# Nanobody design review: Gemmata coiled coil domain-containing protein

The target is a coiled coil domain-containing protein from Gemmata.

Target sequence: MLRTCVSCCALMIAGLTIGCNQSKDTTKDTKVTSTKKDELVIAYKGDLGKLEKQVDELKTKAEKAAGGEKAKLDAQLKDAGAKRDAAKKKLDELEKAAADKWEAVSKEAATAFDDLKKAVKE

Starting nanobody, numbered sequentially along the chain: QVQLVESGGGLVRTGGSLRLSCAASGSISQIISTKWYRQAPGLQREWIATIYSGGDVKYASSVEGRFTGSRENEETVYLYLNNLEPEDTAVYYCEVLDLDADGTYWGQGTQVTVSS

A model of the two together, with the target as the first chain:
Amino acid sequence: MLRTCVSCCALMIAGLTIGCNQSKDTTKDTKVTSTKKDELVIAYKGDLGKLEKQVDELKTKAEKAAGGEKAKLDAQLKDAGAKRDAAKKKLDELEKAAADKWEAVSKEAATAFDDLKKAVKE
Amino acid sequence: QVQLVESGGGLVRTGGSLRLSCAASGSISQIISTKWYRQAPGLQREWIATIYSGGDVKYASSVEGRFTGSRENEETVYLYLNNLEPEDTAVYYCEVLDLDADGTYWGQGTQVTVSS
Repeated sequence: MLRTCVSCCALMIAGLTIGCNQSKDTTKDTKVTSTKKDELVIAYKGDLGKLEKQVDELKTKAEKAAGGEKAKLDAQLKDAGAKRDAAKKKLDELEKAAADKWEAVSKEAATAFDDLKKAVKE
Repeated sequence: QVQLVESGGGLVRTGGSLRLSCAASGSISQIISTKWYRQAPGLQREWIATIYSGGDVKYASSVEGRFTGSRENEETVYLYLNNLEPEDTAVYYCEVLDLDADGTYWGQGTQVTVSS
């Protein structure tokens, strides 16, 4: 980004400087908005990886269970799988969202990830 | 309102190690990332690491390989400083980015002093 200079140190505080730092704009920089979106996508990809491991652990637990405990765990696993698929879909939508829509999608993604967290805990 | 407290700073000799922590408290909604910065006297604040909610960490090139960040839980992250050198002397700050768009939150900082 360049109009946005790179070779210089970032003046994170100064806001308006010239020379070799920052920035620039866009918009105020679309970058500022894109940066938060980009960080949120990175965060949710990490969260999804952790939650998918928990779904896998739940699957293993359900495979070893018997009787009523197995029935309960199987229902939990089905719900967690649906929530995992929903969270994946919202993360993909967030990553592709345009600058004027990503905040709304981010709230839907937050809900989907909270739902998945709850489903894997019980 | 979220409040941040950095701790773990101190005086160490060149080559020493410290563990800093950043603890958030108060009304926490959803922390997306916690960033570490440092500021030496007379210099501008320098970004040094970002710890994401999922545990991934990015480092500035000036500290990569020597510093390690980790997330203990939703409220607390650590920054492990190894092989410290006098130029690492600074006040270290954390900044939390919350899902709500209006704000980041900062702590008061913790002093790290590295002597020869």

All structures and outcomes here are computed, and none has been tested in the laboratory.

## 1. D98N

The binder's D98, in CDR3, only grazes target K36. Replacing it with asparagine leaves computed binding about level, so the starting design remains the baseline. N98 has no lasting contact with the target, and the binder moves, losing the backbone hydrogen bond from its L99 to K36.

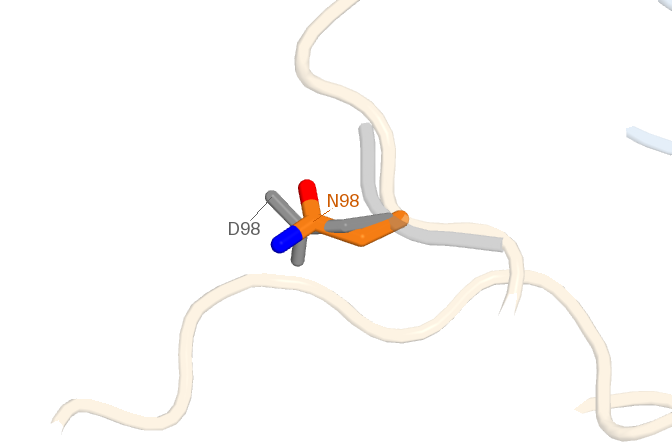
D98N, with the old binder overlaid on the new pose, old side chain gray and new orange; target residues, blue in close-ups, are too distant to appear. Here and below, any dashes link polar atoms that lie close in one sampled model; only those that persist from model to model count as bonds in the text.

## 2. L99F

In CDR3, L99 rests against target L40 and hydrogen bonds to target K36 through its backbone. With phenylalanine here, computed binding goes up, and the mutant becomes the baseline. In an adjusted pose, F99 keeps both interactions and also reaches target S106, K107 and A110. The larger ring probably bridges two helical segments of the target where leucine covers just one.

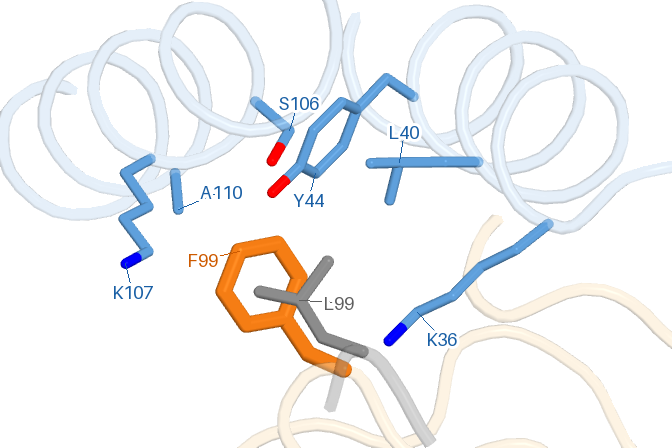
L99F, with the old binder overlaid on the new pose, among target K36, L40, Y44, S106, K107 and A110.

## 3. S53G

S53, in CDR2, forms a hydrogen bond with target D47. The glycine mutant is a much better predicted binder and takes over as the baseline.

G53 only brushes target A43 and D47, but the interface rearranges around it. The binder's G54 switches its backbone hydrogen bond from D47 to target K50, and its I32 gains contact with target K36. Meanwhile, binder Y52 loses a hydrogen bond to target E39, and F99 leaves K107. Glycine's small size and flexibility may let the loop settle closer to the helix, outweighing the lost bonds.

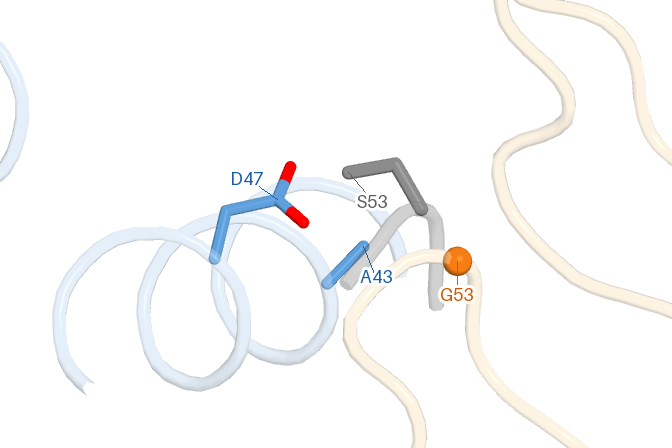
S53G beside target A43 and D47.

## 4. S33V

The binder's S33, in CDR1, hydrogen bonds to target E39. Valine in its place is computed to be strongly unfavorable, and the baseline keeps serine. The mutant cannot be placed reliably on the target. A likely cause is that valine puts a branched, nonpolar group beside a carboxylate that needs a hydrogen bond donor.

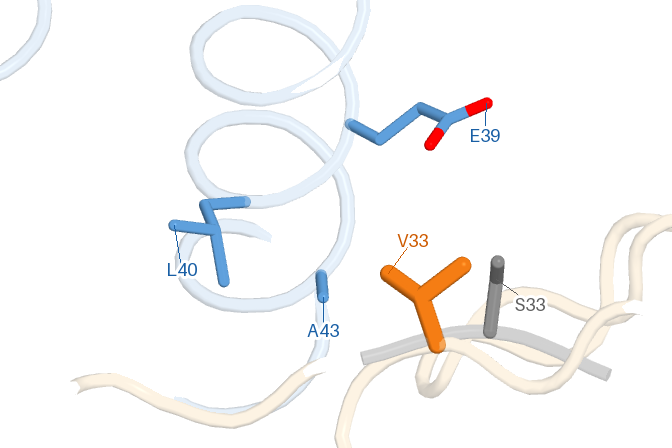
S33V near target E39, L40 and A43.

## 5. D56Y

D56 of CDR2 makes only glancing contact with target I42. Computed binding goes down sharply with tyrosine, so the mutation is dropped. Y56 does lie against I42, but the binder repositions, and its F99 trades target A110 for W102. The added bulk may pull CDR3 away from its preferred seat.

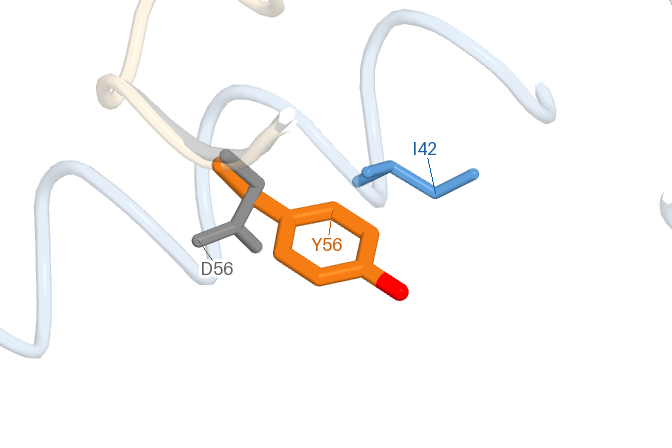
D56Y next to target I42.

## 6. F99Y

The binder's F99 now contacts target L40, S106 and A110, with its backbone bonded to K36. Tyrosine makes little difference to computed binding, and phenylalanine stays. In a shifted pose, Y99 retains K36 and L40 and hydrogen bonds to S106, but no longer covers A110. The polar gain and the packing loss plausibly cancel.

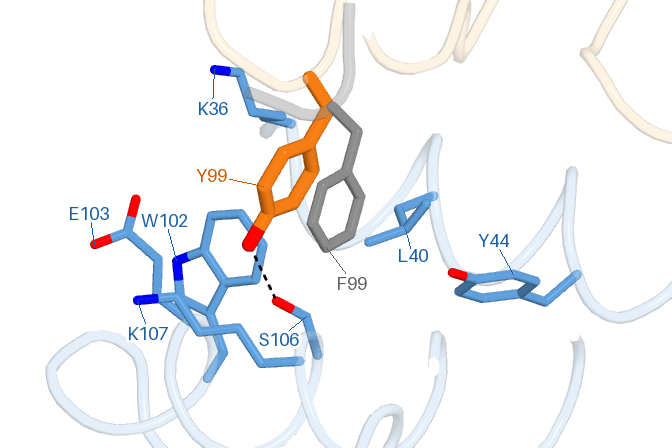
F99Y among target K36, L40, Y44, W102, E103, S106 and K107.

## 7. Y52L

Y52, in CDR2, lies against target E39 and I42. The leucine mutant is a far poorer predicted binder and is set aside. Its placement is too uncertain for contacts to be read. Leucine may be too short, or the wrong shape, to replace the broad aromatic face.

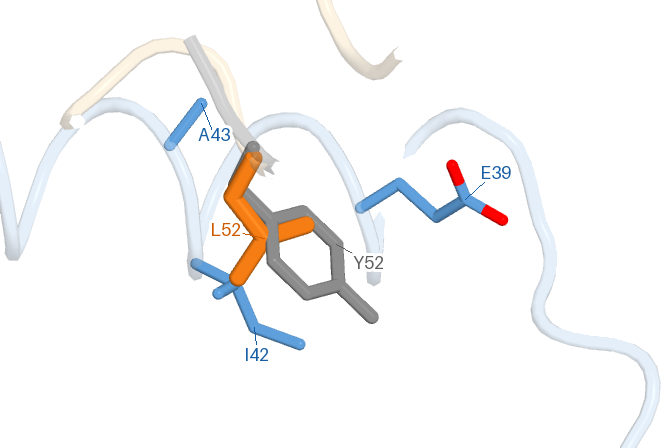
Y52L, with the mutant overlaid on the earlier pose, by target E39, I42 and A43.

## 8. G55D

G55 of CDR2 sits at the edge of contact with target K50. Introducing aspartate is computed to be highly unfavorable, and glycine is retained. D55 forms a salt bridge with K50 as the binder moves, so the new contact does not explain the decline. The loop may depend on a backbone shape that glycine adopts more easily.

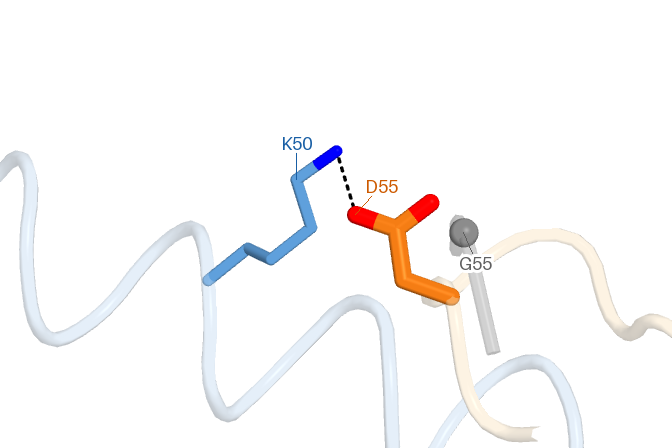
G55D beside target K50.

## 9. F99V

This mutation puts valine in place of the binder's F99, whose ring spans target L40, S106 and A110. Computed binding goes down steeply, leaving the baseline unchanged. V99 preserves only the backbone bond to target K36, and in the altered pose binder L97 loses target E39. Valine is hydrophobic but apparently too small to fill the site.

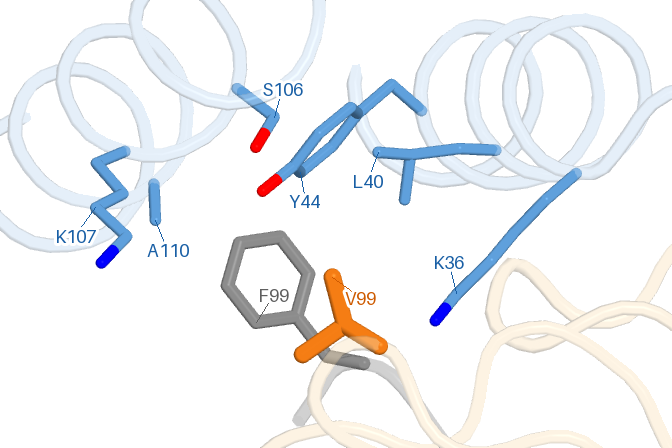
F99V among target K36, L40, Y44, S106, K107 and A110.

## 10. D98E

In the current baseline, the binder's D98 hydrogen bonds to target K36 through its backbone. Lengthening it to glutamate is computed to be favorable, and this mutant is the new baseline. E98 makes the same bond in a shifted pose. The contacts offer no explanation for the gain.

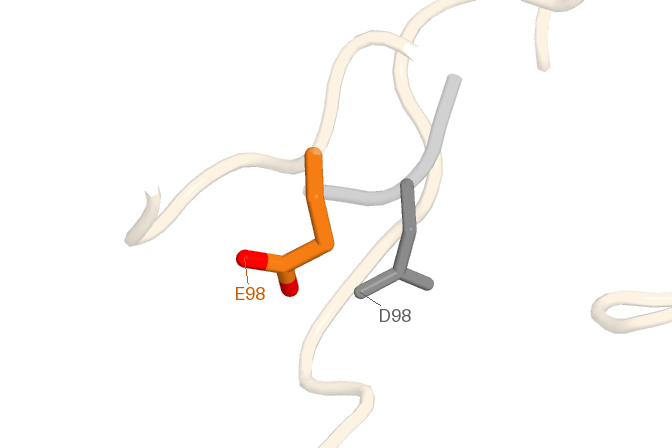
D98E, with no target residue near enough to draw.

## 11. L97I

L97, in CDR3, nestles against target K36 and E39. Its isomer isoleucine gives a much poorer predicted binder, so leucine stays. I97 loses K36 and scarcely reaches E39, while binder F99 loses target A110. Branching closer to the backbone probably spoils the fit, even though size and hydrophobicity are nearly the same.

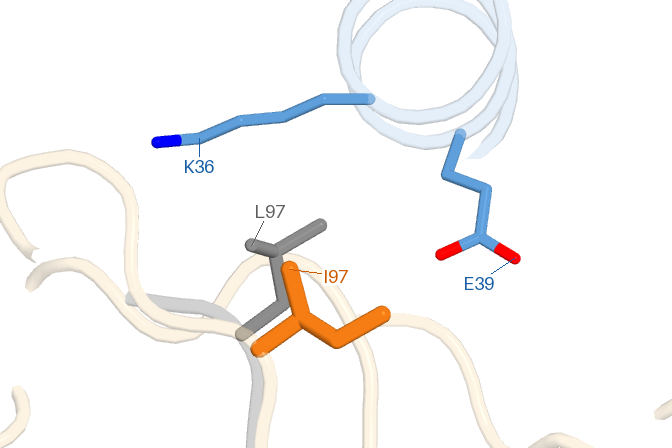
L97I beside target K36 and E39.

## 12. G54V

The backbone of G54, in CDR2, hydrogen bonds to target K50. With valine, computed binding goes down a long way, and the mutation is not kept. V54 presses against target D47 and K50, and its backbone bond moves to D47. The binder is displaced, and its Q30 loses packing with target Y44. The loop seems to have little room for a branched side chain.

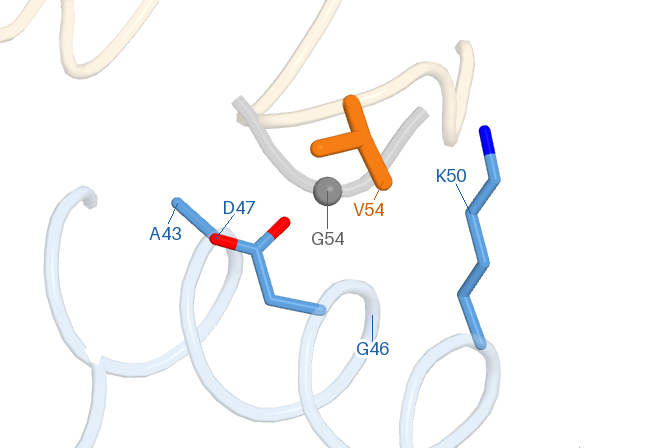
G54V near target A43, G46, D47 and K50.

## 13. Q30I

Q30, in CDR1, both leans on target Y44 and hydrogen bonds to it. The isoleucine mutant is a poorer predicted binder, and the baseline stands. I30 only skims target Y44 and A110. The changed pose adds a backbone-to-backbone hydrogen bond between binder G54 and target A43, which apparently does not make up for glutamine's reach and polar tip.

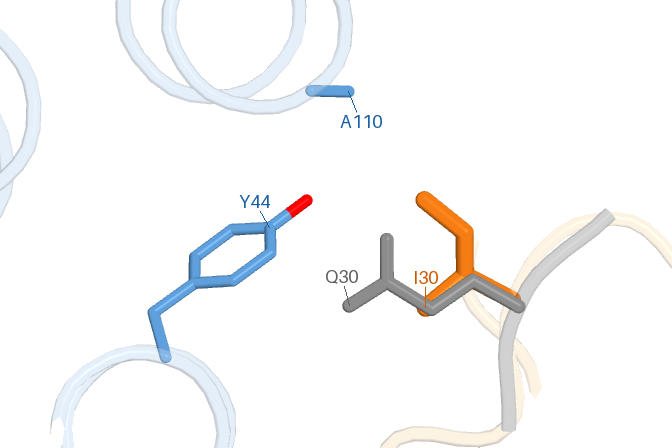
Q30I, with the old binder overlaid on the new pose, near target Y44 and A110.

## 14. Y59D

The binder's Y59, in CDR2, has no consistent contact with the target. Aspartate is computed to be roughly neutral and is not carried forward. The pose changes, but D59 also stays clear of the target, which may be why so different a side chain is tolerated.

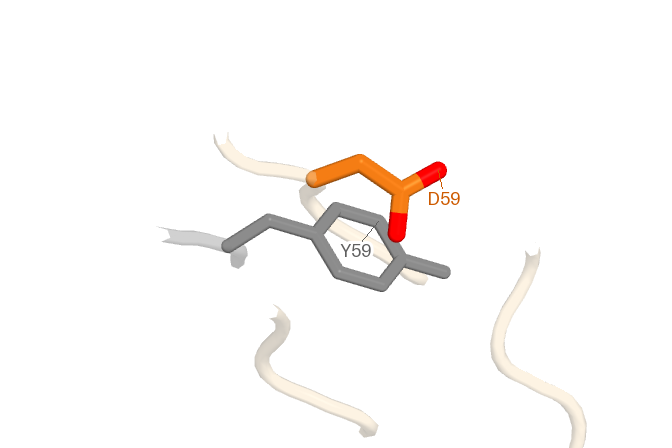
Y59D, with no target residue within drawing distance.

## 15. F99R

Arginine replaces the binder's F99 and its ring against target L40, S106 and A110. The mutation is computed to be very unfavorable, so F99 remains.

R99 keeps the K36 backbone bond and the A110 contact and forms a salt bridge with target D114, but it gives up L40 and S106. As the binder moves, its Q30 leaves target Y44 to bond with D47, and its I32 loses K36. A peripheral charge pair seems a poor exchange for aromatic packing.

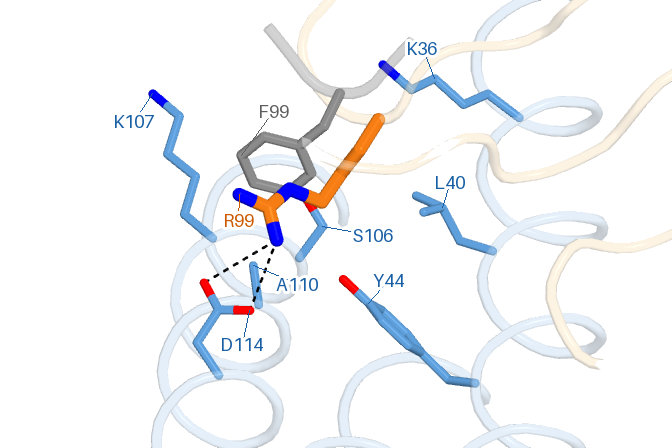
F99R among target K36, L40, Y44, S106, K107, A110 and D114.

## 16. I32Y

I32, in CDR1, fits against target K36, E39 and L40. Tyrosine makes this a far poorer predicted binder, and isoleucine is retained. No dependable pose emerges, perhaps because the ring is too large for this central position.

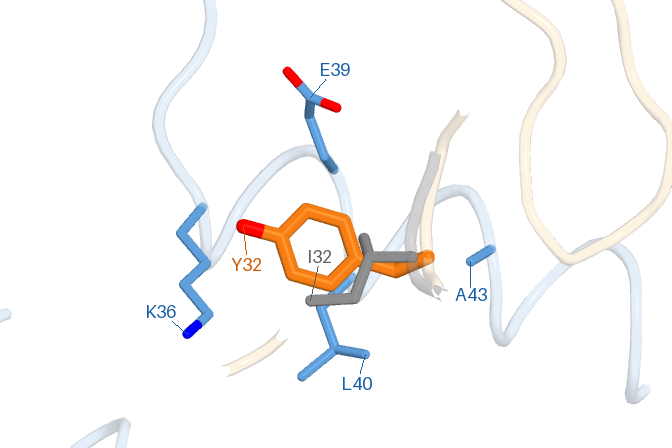
I32Y, with the mutant overlaid on the earlier pose, by target K36, E39, L40 and A43.

## What the predictions favor

The best design carries S53G, D98E and L99F. It is a much better predicted binder than the start, and its interface is modelled with confidence.

Final sequence: QVQLVESGGGLVRTGGSLRLSCAASGSISQIISTKWYRQAPGLQREWIATIYGGGDVKYASSVEGRFTGSRENEETVYLYLNNLEPEDTAVYYCEVLEFDADGTYWGQGTQVTVSS

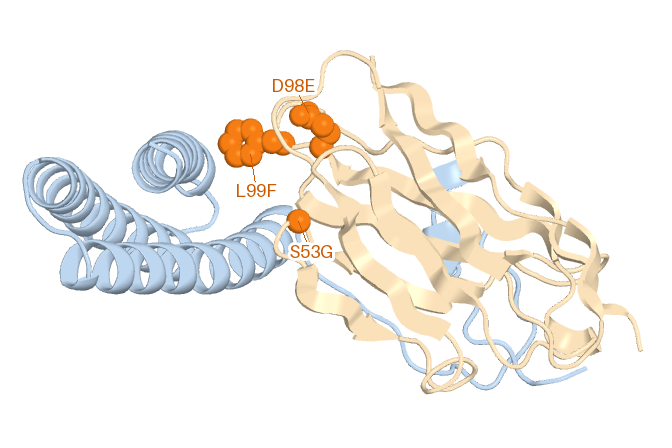
The final complex, with the target pale blue, the binder pale orange and the mutated side chains as orange spheres.

The predicted interface centers on the target helix from K36 to K50. Target E39 takes a hydrogen bond from binder S33 and a salt bridge from binder K35, while target K36 bonds to the CDR3 backbone at E98, F99 and A101. Binder framework residue W47 also rests on the target loop from T30 to V32, although it and K35 were never varied.

On the binder, the predictions favor an aromatic ring at 99, closely fitting aliphatic side chains at I32 and L97, and the ring of Y52. They prefer a small hydrogen bond donor at 33, glutamine at 30 for target Y44, and glycines from 53 to 55. Glutamate is preferred at 98 for reasons that remain unclear, and position 59 appears tolerant.

The changes to avoid are added bulk at binder positions 32 and 53 to 56, a small or charged residue at 99, and beta branching at 33 or 97. A new contact is not enough by itself: the salt bridges to target K50 and D114 both come with large drops in computed binding.